Editing a nanobody against an Azospirillum hemerythrin-like protein

The surface covered by this nanobody was a helical face of the hemerythrin-like domain-containing protein from Azospirillum, where leucine, isoleucine and valine side chains lay among charged and polar ones. All structures and binding effects described here came from computation, and none was measured.

Target sequence: MASVTVSTTLYRDHHASVGQLVDRIESQLAAPSVASDPASLIATVRELFGIFAVHLSLEDSALYPRLLAHRDTRLRSTAARFQAEMGDLRGRFDLYRTRWPGPVAVAKDPAAFVRETRDVVAALKHRIGREDRELYDLIDRAGLASVA

Starting nanobody: QVQLQESGGGLVQAGGSLRLSCAASERTSLIKGMGWFRQGPGKEREFAAAINWKDGSTYYADSVKGRFTISRDNDKNTVYLQMNSLKPDDTAVYYCAASMLPLYEYPRQPQLYAYWGQGTQVTVSS

Residues were numbered sequentially along each chain, not by an antibody scheme. At the start, the binder's CDR1 lay against target Gln20, Leu21 and Glu47, CDR2 reached target Asp13, and CDR3 spread over target Leu10, His14, Ile51, Val54 and Leu58. Each step edited the current lead, initially the starting nanobody.

Step 1 was p.Leu101Ile + p.Tyr106His in CDR3. Leu101 had rested against target His14, Ile51 and Val54, and Tyr106 against target Leu58. Relative to the current lead, predicted binding deteriorated. No reliable pose emerged, so neither edit could be singled out, and both were dropped.

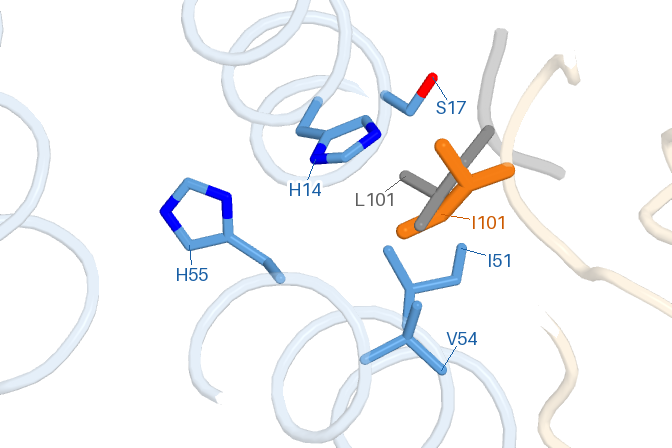
Edit p.Leu101Ile, with the old side chain gray, the new one orange, and target residues including His14, Ile51 and Val54 blue. In every panel, a dashed line is a polar contact in that particular model; the text counts only contacts that most of the models share.

Step 2 made p.Leu101Thr alone, at the same contact with target His14, Ile51 and Val54. With this edit in the binder, predicted affinity fell. The pose was uncertain, but a smaller, polar side chain probably suited this largely hydrophobic site poorly. Leucine stayed.

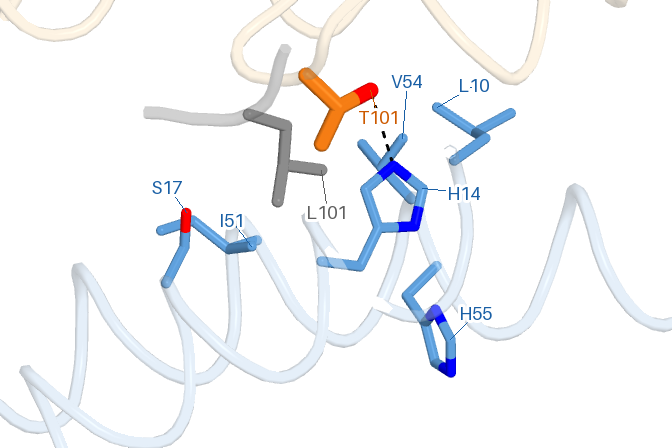
Edit p.Leu101Thr beside target His14, Ile51 and Val54.

Step 3 made p.Tyr106Phe, removing the hydroxyl from the ring that lay on target Leu58. As a result, computed affinity increased. Phe106 touched target Leu10 as well as Leu58, although binder Arg27 lost its hydrogen bond to target Thr44. A wholly nonpolar ring likely fitted better among the leucines. This became the current lead.

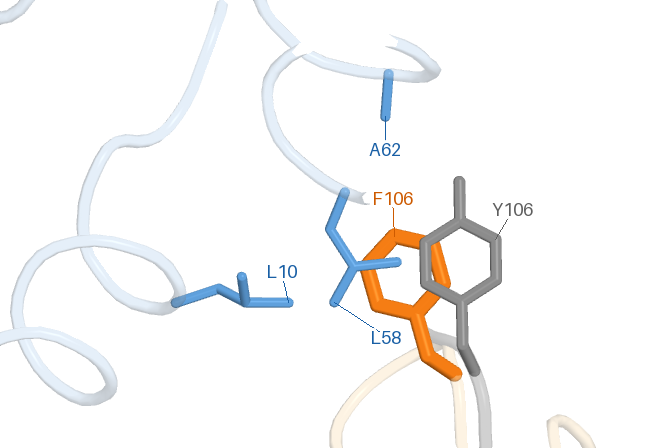
Edit p.Tyr106Phe with target Leu10, Leu58 and Ala62.

Step 4, p.Tyr104Gly, removed a CDR3 ring that had covered target Leu10 and Asp13 and hydrogen-bonded to the latter. The edit was predicted to make the binder more potent. Gly104 only grazed target Leu10, while binder Pro102 settled on target His14 and binder Met100 lost its backbone hydrogen bond to target Ser17. Glycine may have let the loop seat itself more comfortably. The edit was kept.

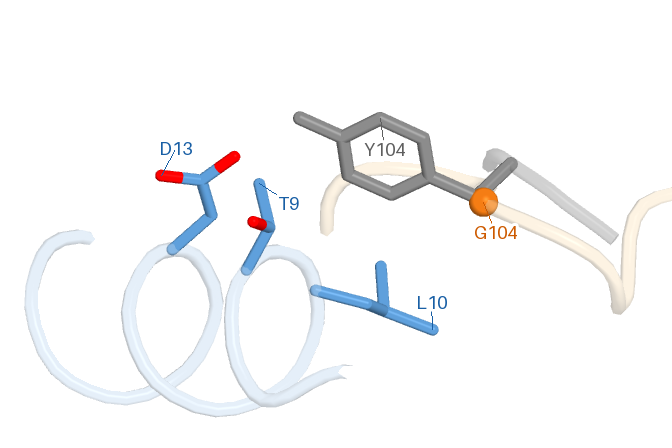
Edit p.Tyr104Gly near target Thr9, Leu10 and Asp13.

Step 5 was p.Met100Leu + p.Leu101His. Met100 had lain against target Glu47 and Ile51, and Leu101 against target His14, Ile51, Val54 and His55. Modelled binding deteriorated sharply from that of the current lead. No dependable pose resulted. Burying a polar histidine was a plausible cost, though not isolated, and the pair was discarded.

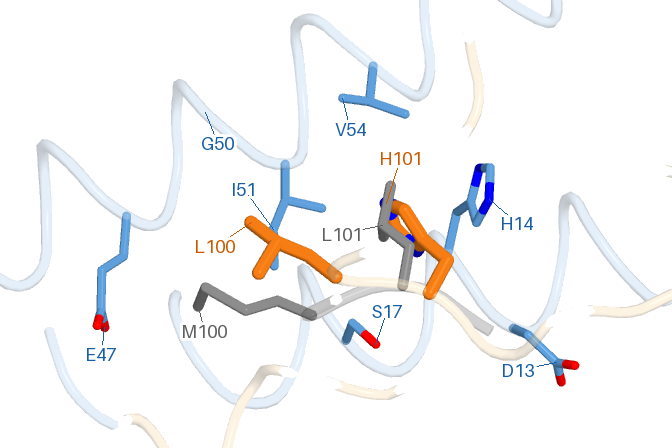
Edits p.Met100Leu + p.Leu101His with target His14, Glu47, Ile51 and Val54.

Step 6 made p.Ser29Asp in CDR1, where the serine backbone had hydrogen-bonded to target Gln20. With aspartate in place, predicted affinity roughly held. Asp29 kept that bond, added another to Gln20 and formed a salt bridge with target Arg24, which binder Arg27 now leaned on. The cost of shedding water may have offset these polar gains. The current lead was unchanged.

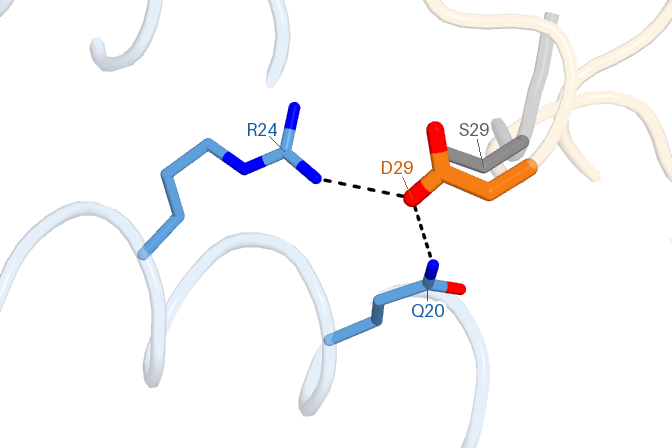
Edit p.Ser29Asp beside target Gln20 and Arg24.

Step 7 was p.Leu30Asn + p.Leu103Trp + p.Gln109Trp + p.Leu112Trp. Leu30 had rested on target Gln20 and Leu21. In CDR3, Leu103 had brushed target Leu10, Gln109 target Leu58, and Leu112 target Val54 and Leu58. As a result of the edits, computed affinity decreased greatly. Trp109 and Trp112 gained packing around target Leu58, but Asn30 made little contact, binder Phe106 left both target leucines, and binder Arg27 lost its salt bridge to target Glu47. The added bulk may have displaced better contacts. None was kept.

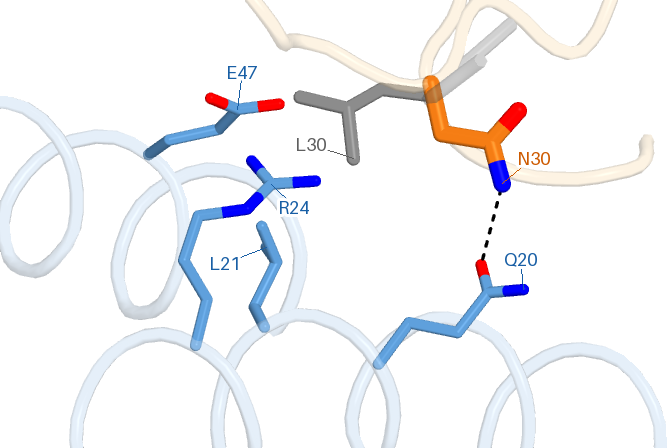
Edit p.Leu30Asn with target Gln20, Leu21, Arg24 and Glu47.

Step 8 isolated p.Leu112Trp, replacing the light contact with target Val54 and Leu58. The edit was predicted to leave the binder less potent. Trp112 pressed on target His14, Val54 and Leu58, and binder Glu105 gained a salt bridge to target Arg66, yet binder Phe106 lost target Leu10. Crowding again seemed likely, and leucine stayed.

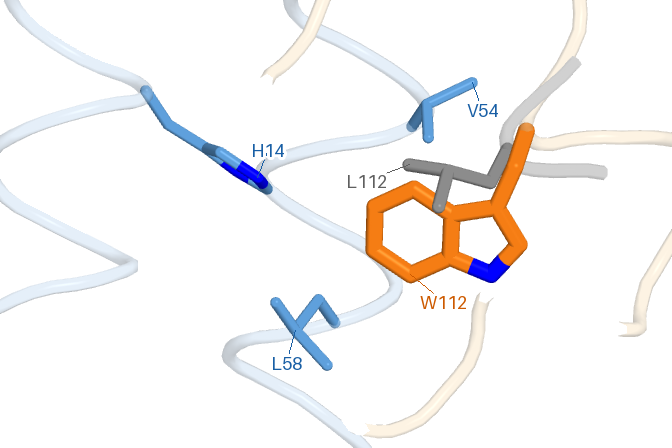
Edit p.Leu112Trp near target His14, Val54 and Leu58.

Step 9 was p.Met100Leu + p.Ala114Ser in CDR3. Met100 had touched target Glu47 and Ile51, while Ala114 had no lasting contact. Relative to the current lead, predicted binding improved. Leu100 kept the same partners and Ser114 skimmed target Ile51. The less flexible leucine may have been cheaper to fix in place, but the credit could not be divided. Both were carried forward.

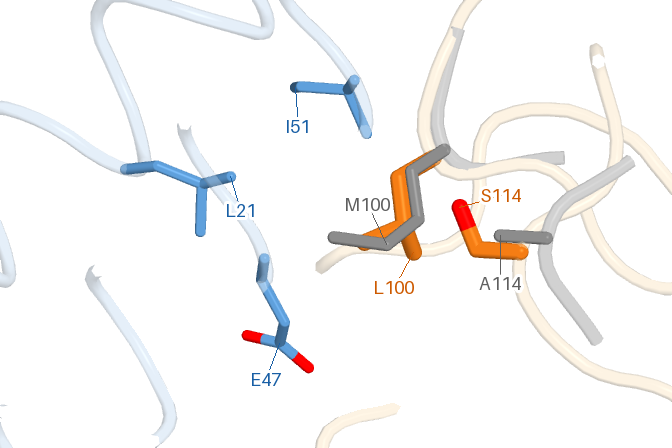
Edits p.Met100Leu + p.Ala114Ser with target Leu21, Glu47 and Ile51.

Step 10 was p.Ser29Asp + p.Trp53Leu + p.Pro107Ala + p.Gln109Leu. Ser29 had by then only brushed target Gln20 and Arg24, and Gln109 target Leu58. Trp53 in CDR2 and Pro107 in CDR3 had no consistent partners. With these edits in the binder, predicted affinity rose. Asp29 hydrogen-bonded to target Gln20 and paired with target Arg24, on which binder Leu30 now also rested. The other edits added no contacts, yet aspartate alone had been neutral earlier, so the cause remained unclear. The set joined the current lead.

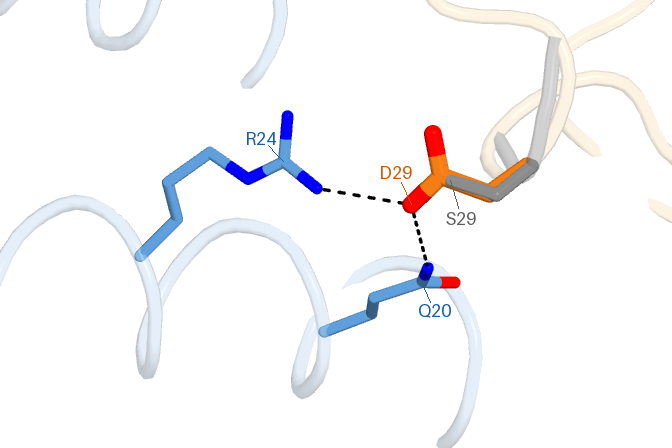
Edit p.Ser29Asp with target Gln20 and Arg24.

Step 11 was p.Arg27Glu + p.Leu100Ile + p.Leu103Phe + p.Glu105Tyr. Arg27 had paired with target Glu47 while near the like-charged target Arg24. Leu100 had lain on target Glu47 and Ile51, and Leu103 and Glu105 had grazed target Leu10. As a result of the edits, computed affinity decreased steeply. The pose was unresolved. Repulsion between Glu27 and target Glu47 was one possible cause, and the set was dropped.

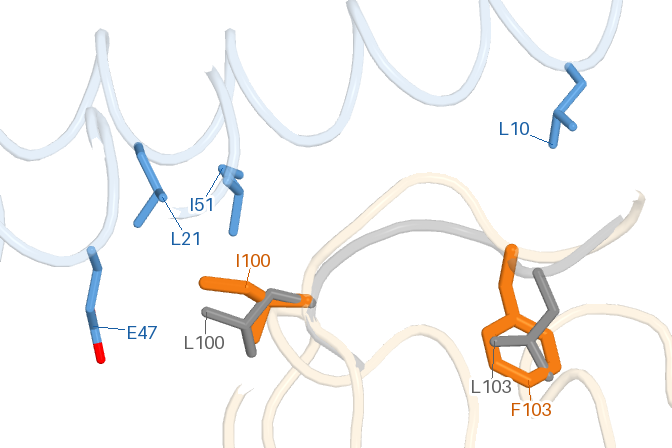
Edits p.Leu100Ile + p.Leu103Phe laid onto the earlier design's pose, with target Leu10, Leu21, Glu47 and Ile51.

Step 12 was p.Arg27Gln + p.Asp29Gln + p.Leu30Tyr + p.Leu101Thr. Arg27 and Asp29 had formed salt bridges with target Glu47 and Arg24, respectively. Leu30 had covered target Gln20, Leu21 and Arg24, and Leu101 target His14, Ile51 and Val54. The edits were predicted to make the binder far less potent. It could not be placed reliably. Removing the charges may have compounded the threonine penalty seen earlier. Nothing was retained.

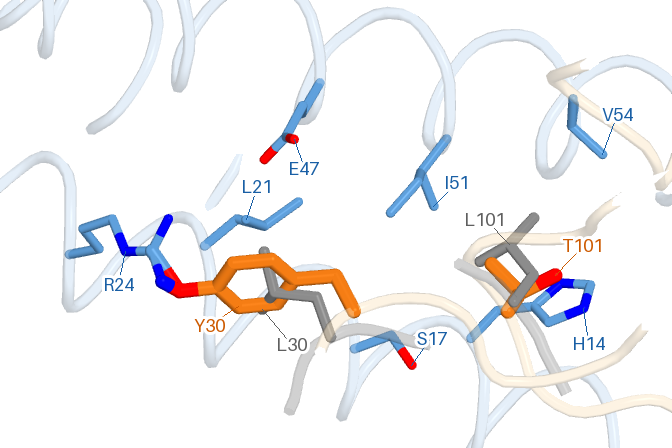
Edits p.Leu30Tyr + p.Leu101Thr with target His14, Leu21, Arg24 and Ile51.

Step 13 made p.Leu112Ile, where leucine had lightly met target Val54 and Leu58. Relative to the current lead, predicted binding persisted about unchanged. Ile112 sat more firmly on target Leu58, suggesting that a similarly sized hydrophobic residue was tolerated. The edit was not adopted.

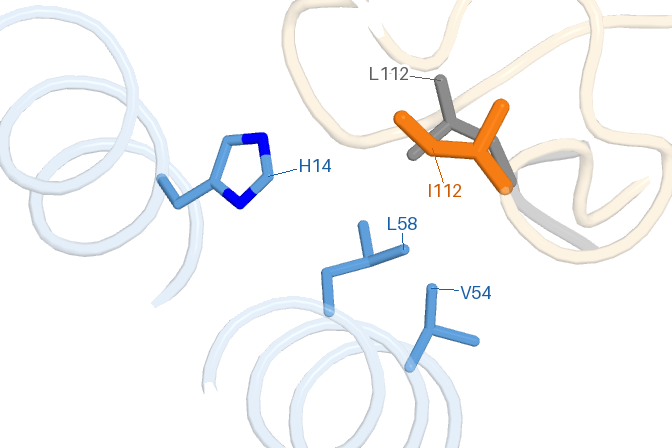
Edit p.Leu112Ile beside target His14, Val54 and Leu58.

Step 14 was p.Leu30Ala + p.Leu100Met + p.Phe106Met + p.Leu112Glu. Leu30 had covered target Gln20, Leu21 and Arg24, Leu100 target Glu47 and Ile51, and Phe106 target Leu10, Tyr11, Leu58 and Ala62. Leu112 had skimmed target Val54 and Leu58. With these edits in place, modelled affinity fell sharply. No trustworthy pose emerged. Lost packing and a charge beside hydrophobic residues could both have contributed. The set was discarded.

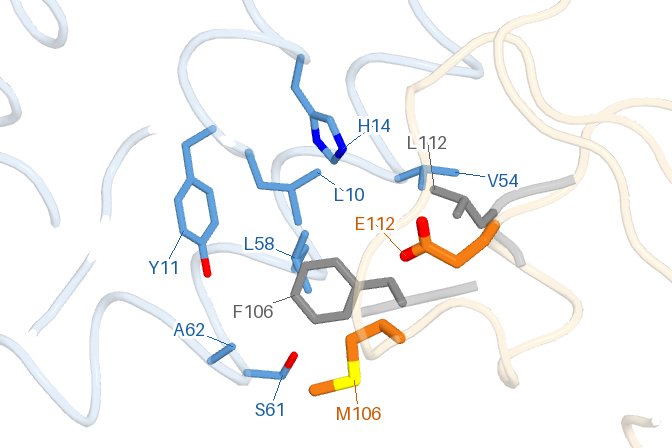
Edits p.Phe106Met + p.Leu112Glu with target Leu10, Tyr11, Val54, Leu58 and Ala62.

Step 15 made p.Leu100Ala, shortening the side chain that lay on target Glu47 and Ile51. As a result, computed affinity decreased. Ala100 retained only target Ile51, and binder Tyr115 lost its hydrogen bond to target Glu47, though binder Leu101 gained target His55. Alanine was probably too small to fill the site, and leucine stayed.

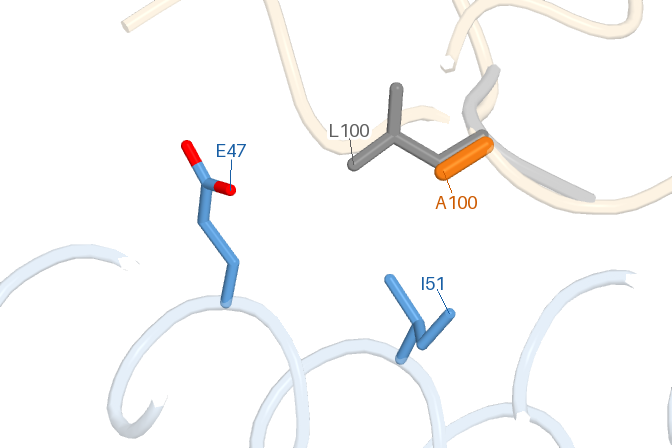
Edit p.Leu100Ala near target Glu47 and Ile51.

Step 16 was p.Asp29Tyr + p.Leu101Val + p.Ser114Asp + p.Tyr115His. Asp29 had engaged target Gln20 and Arg24, and Leu101 target His14, Ile51 and Val54. Ser114 had brushed target Ile51, and Tyr115 had hydrogen-bonded to target Glu47. The edits were predicted to leave the binder much less potent. Without a credible pose, contacts could not explain the loss. None was kept.

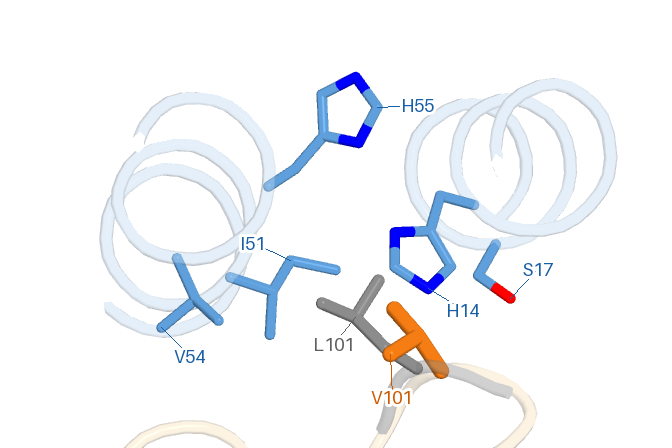
Edit p.Leu101Val laid onto the earlier design's pose, with target His14, Ile51 and Val54.

Step 17 isolated p.Leu101Val at the contact with target His14, Ile51 and Val54. Relative to the current lead, predicted binding deteriorated greatly. Val101 met target His14, Ser17 and Ile51 but not Val54, and binder Pro102 lost target His14. Contacts gained by binder Arg27 and Tyr115 with target Thr44 and Glu47 did not compensate. Valine, like threonine, is short and branched near the backbone, so leucine's shape likely mattered beyond its hydrophobicity. The edit was dropped.

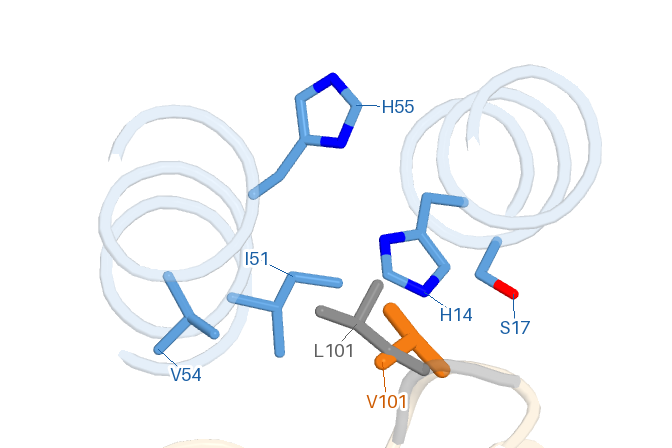
Edit p.Leu101Val with target His14, Ser17, Ile51 and Val54.

Step 18 made p.Leu112Gln at the glancing contact with target Val54 and Leu58. With glutamine in the binder, predicted affinity fell steeply. Gln112 grazed the same residues and binder Leu101 gained target His55, so contacts did not explain the drop. A polar amide may have been costly beside this nonpolar patch. Leucine stayed.

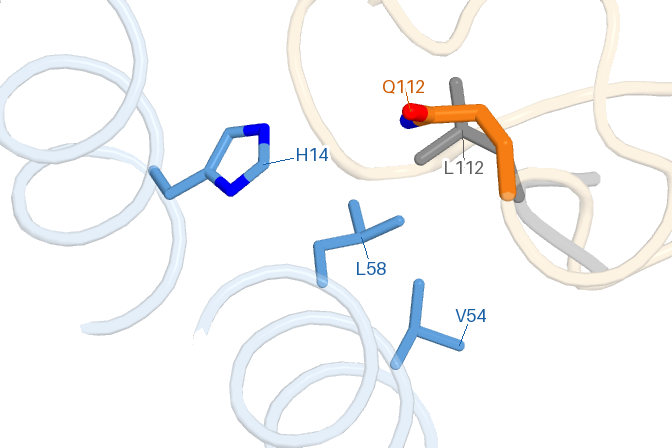
Edit p.Leu112Gln beside target His14, Val54 and Leu58.

The best design came from step 10 and was predicted to bind far better than the start. It carried p.Ser29Asp + p.Trp53Leu + p.Met100Leu + p.Tyr104Gly + p.Tyr106Phe + p.Pro107Ala + p.Gln109Leu + p.Ala114Ser.

Final nanobody: QVQLQESGGGLVQAGGSLRLSCAASERTDLIKGMGWFRQGPGKEREFAAAINLKDGSTYYADSVKGRFTISRDNDKNTVYLQMNSLKPDDTAVYYCAASLLPLGEFARLPQLYSYWGQGTQVTVSS

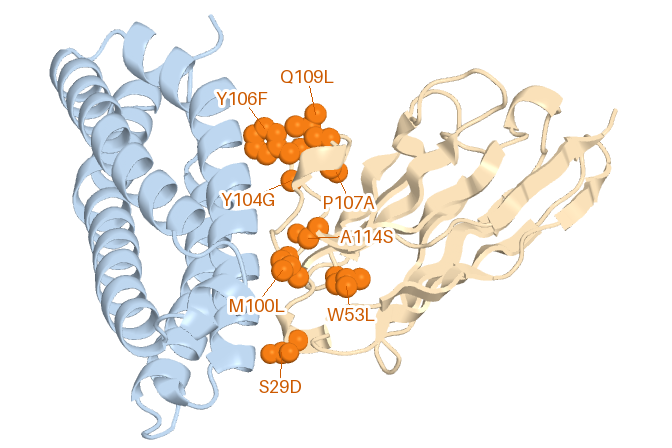
The final complex, with the target pale blue, the binder pale orange, and side chains that differ from the start as orange spheres.

For this target, the predictions favored a closely fitted hydrophobic CDR3. Binder position 101 wanted leucine against target His14, Ile51 and Val54, and every variant replacing it fared worse. Position 106 preferred phenylalanine to tyrosine among target Leu10, Tyr11, Leu58 and Ala62, and position 100 preferred leucine to alanine over target Glu47 and Ile51. Glycine was favored over tyrosine at 104, with binder Pro102 lying on target His14. Position 112 suited leucine or isoleucine despite its modest contact.

Around this core, the favored design kept binder Arg27 and Tyr115 on target Glu47, binder Asp29 on target Gln20 and Arg24, binder Leu30 over target Leu21, and binder Lys32 on target Gln20, though their individual worth was not established. The predictions argued against short side chains at binder positions 100 and 101, against bulky or polar ones at 112, and against assuming that added contacts meant tighter binding.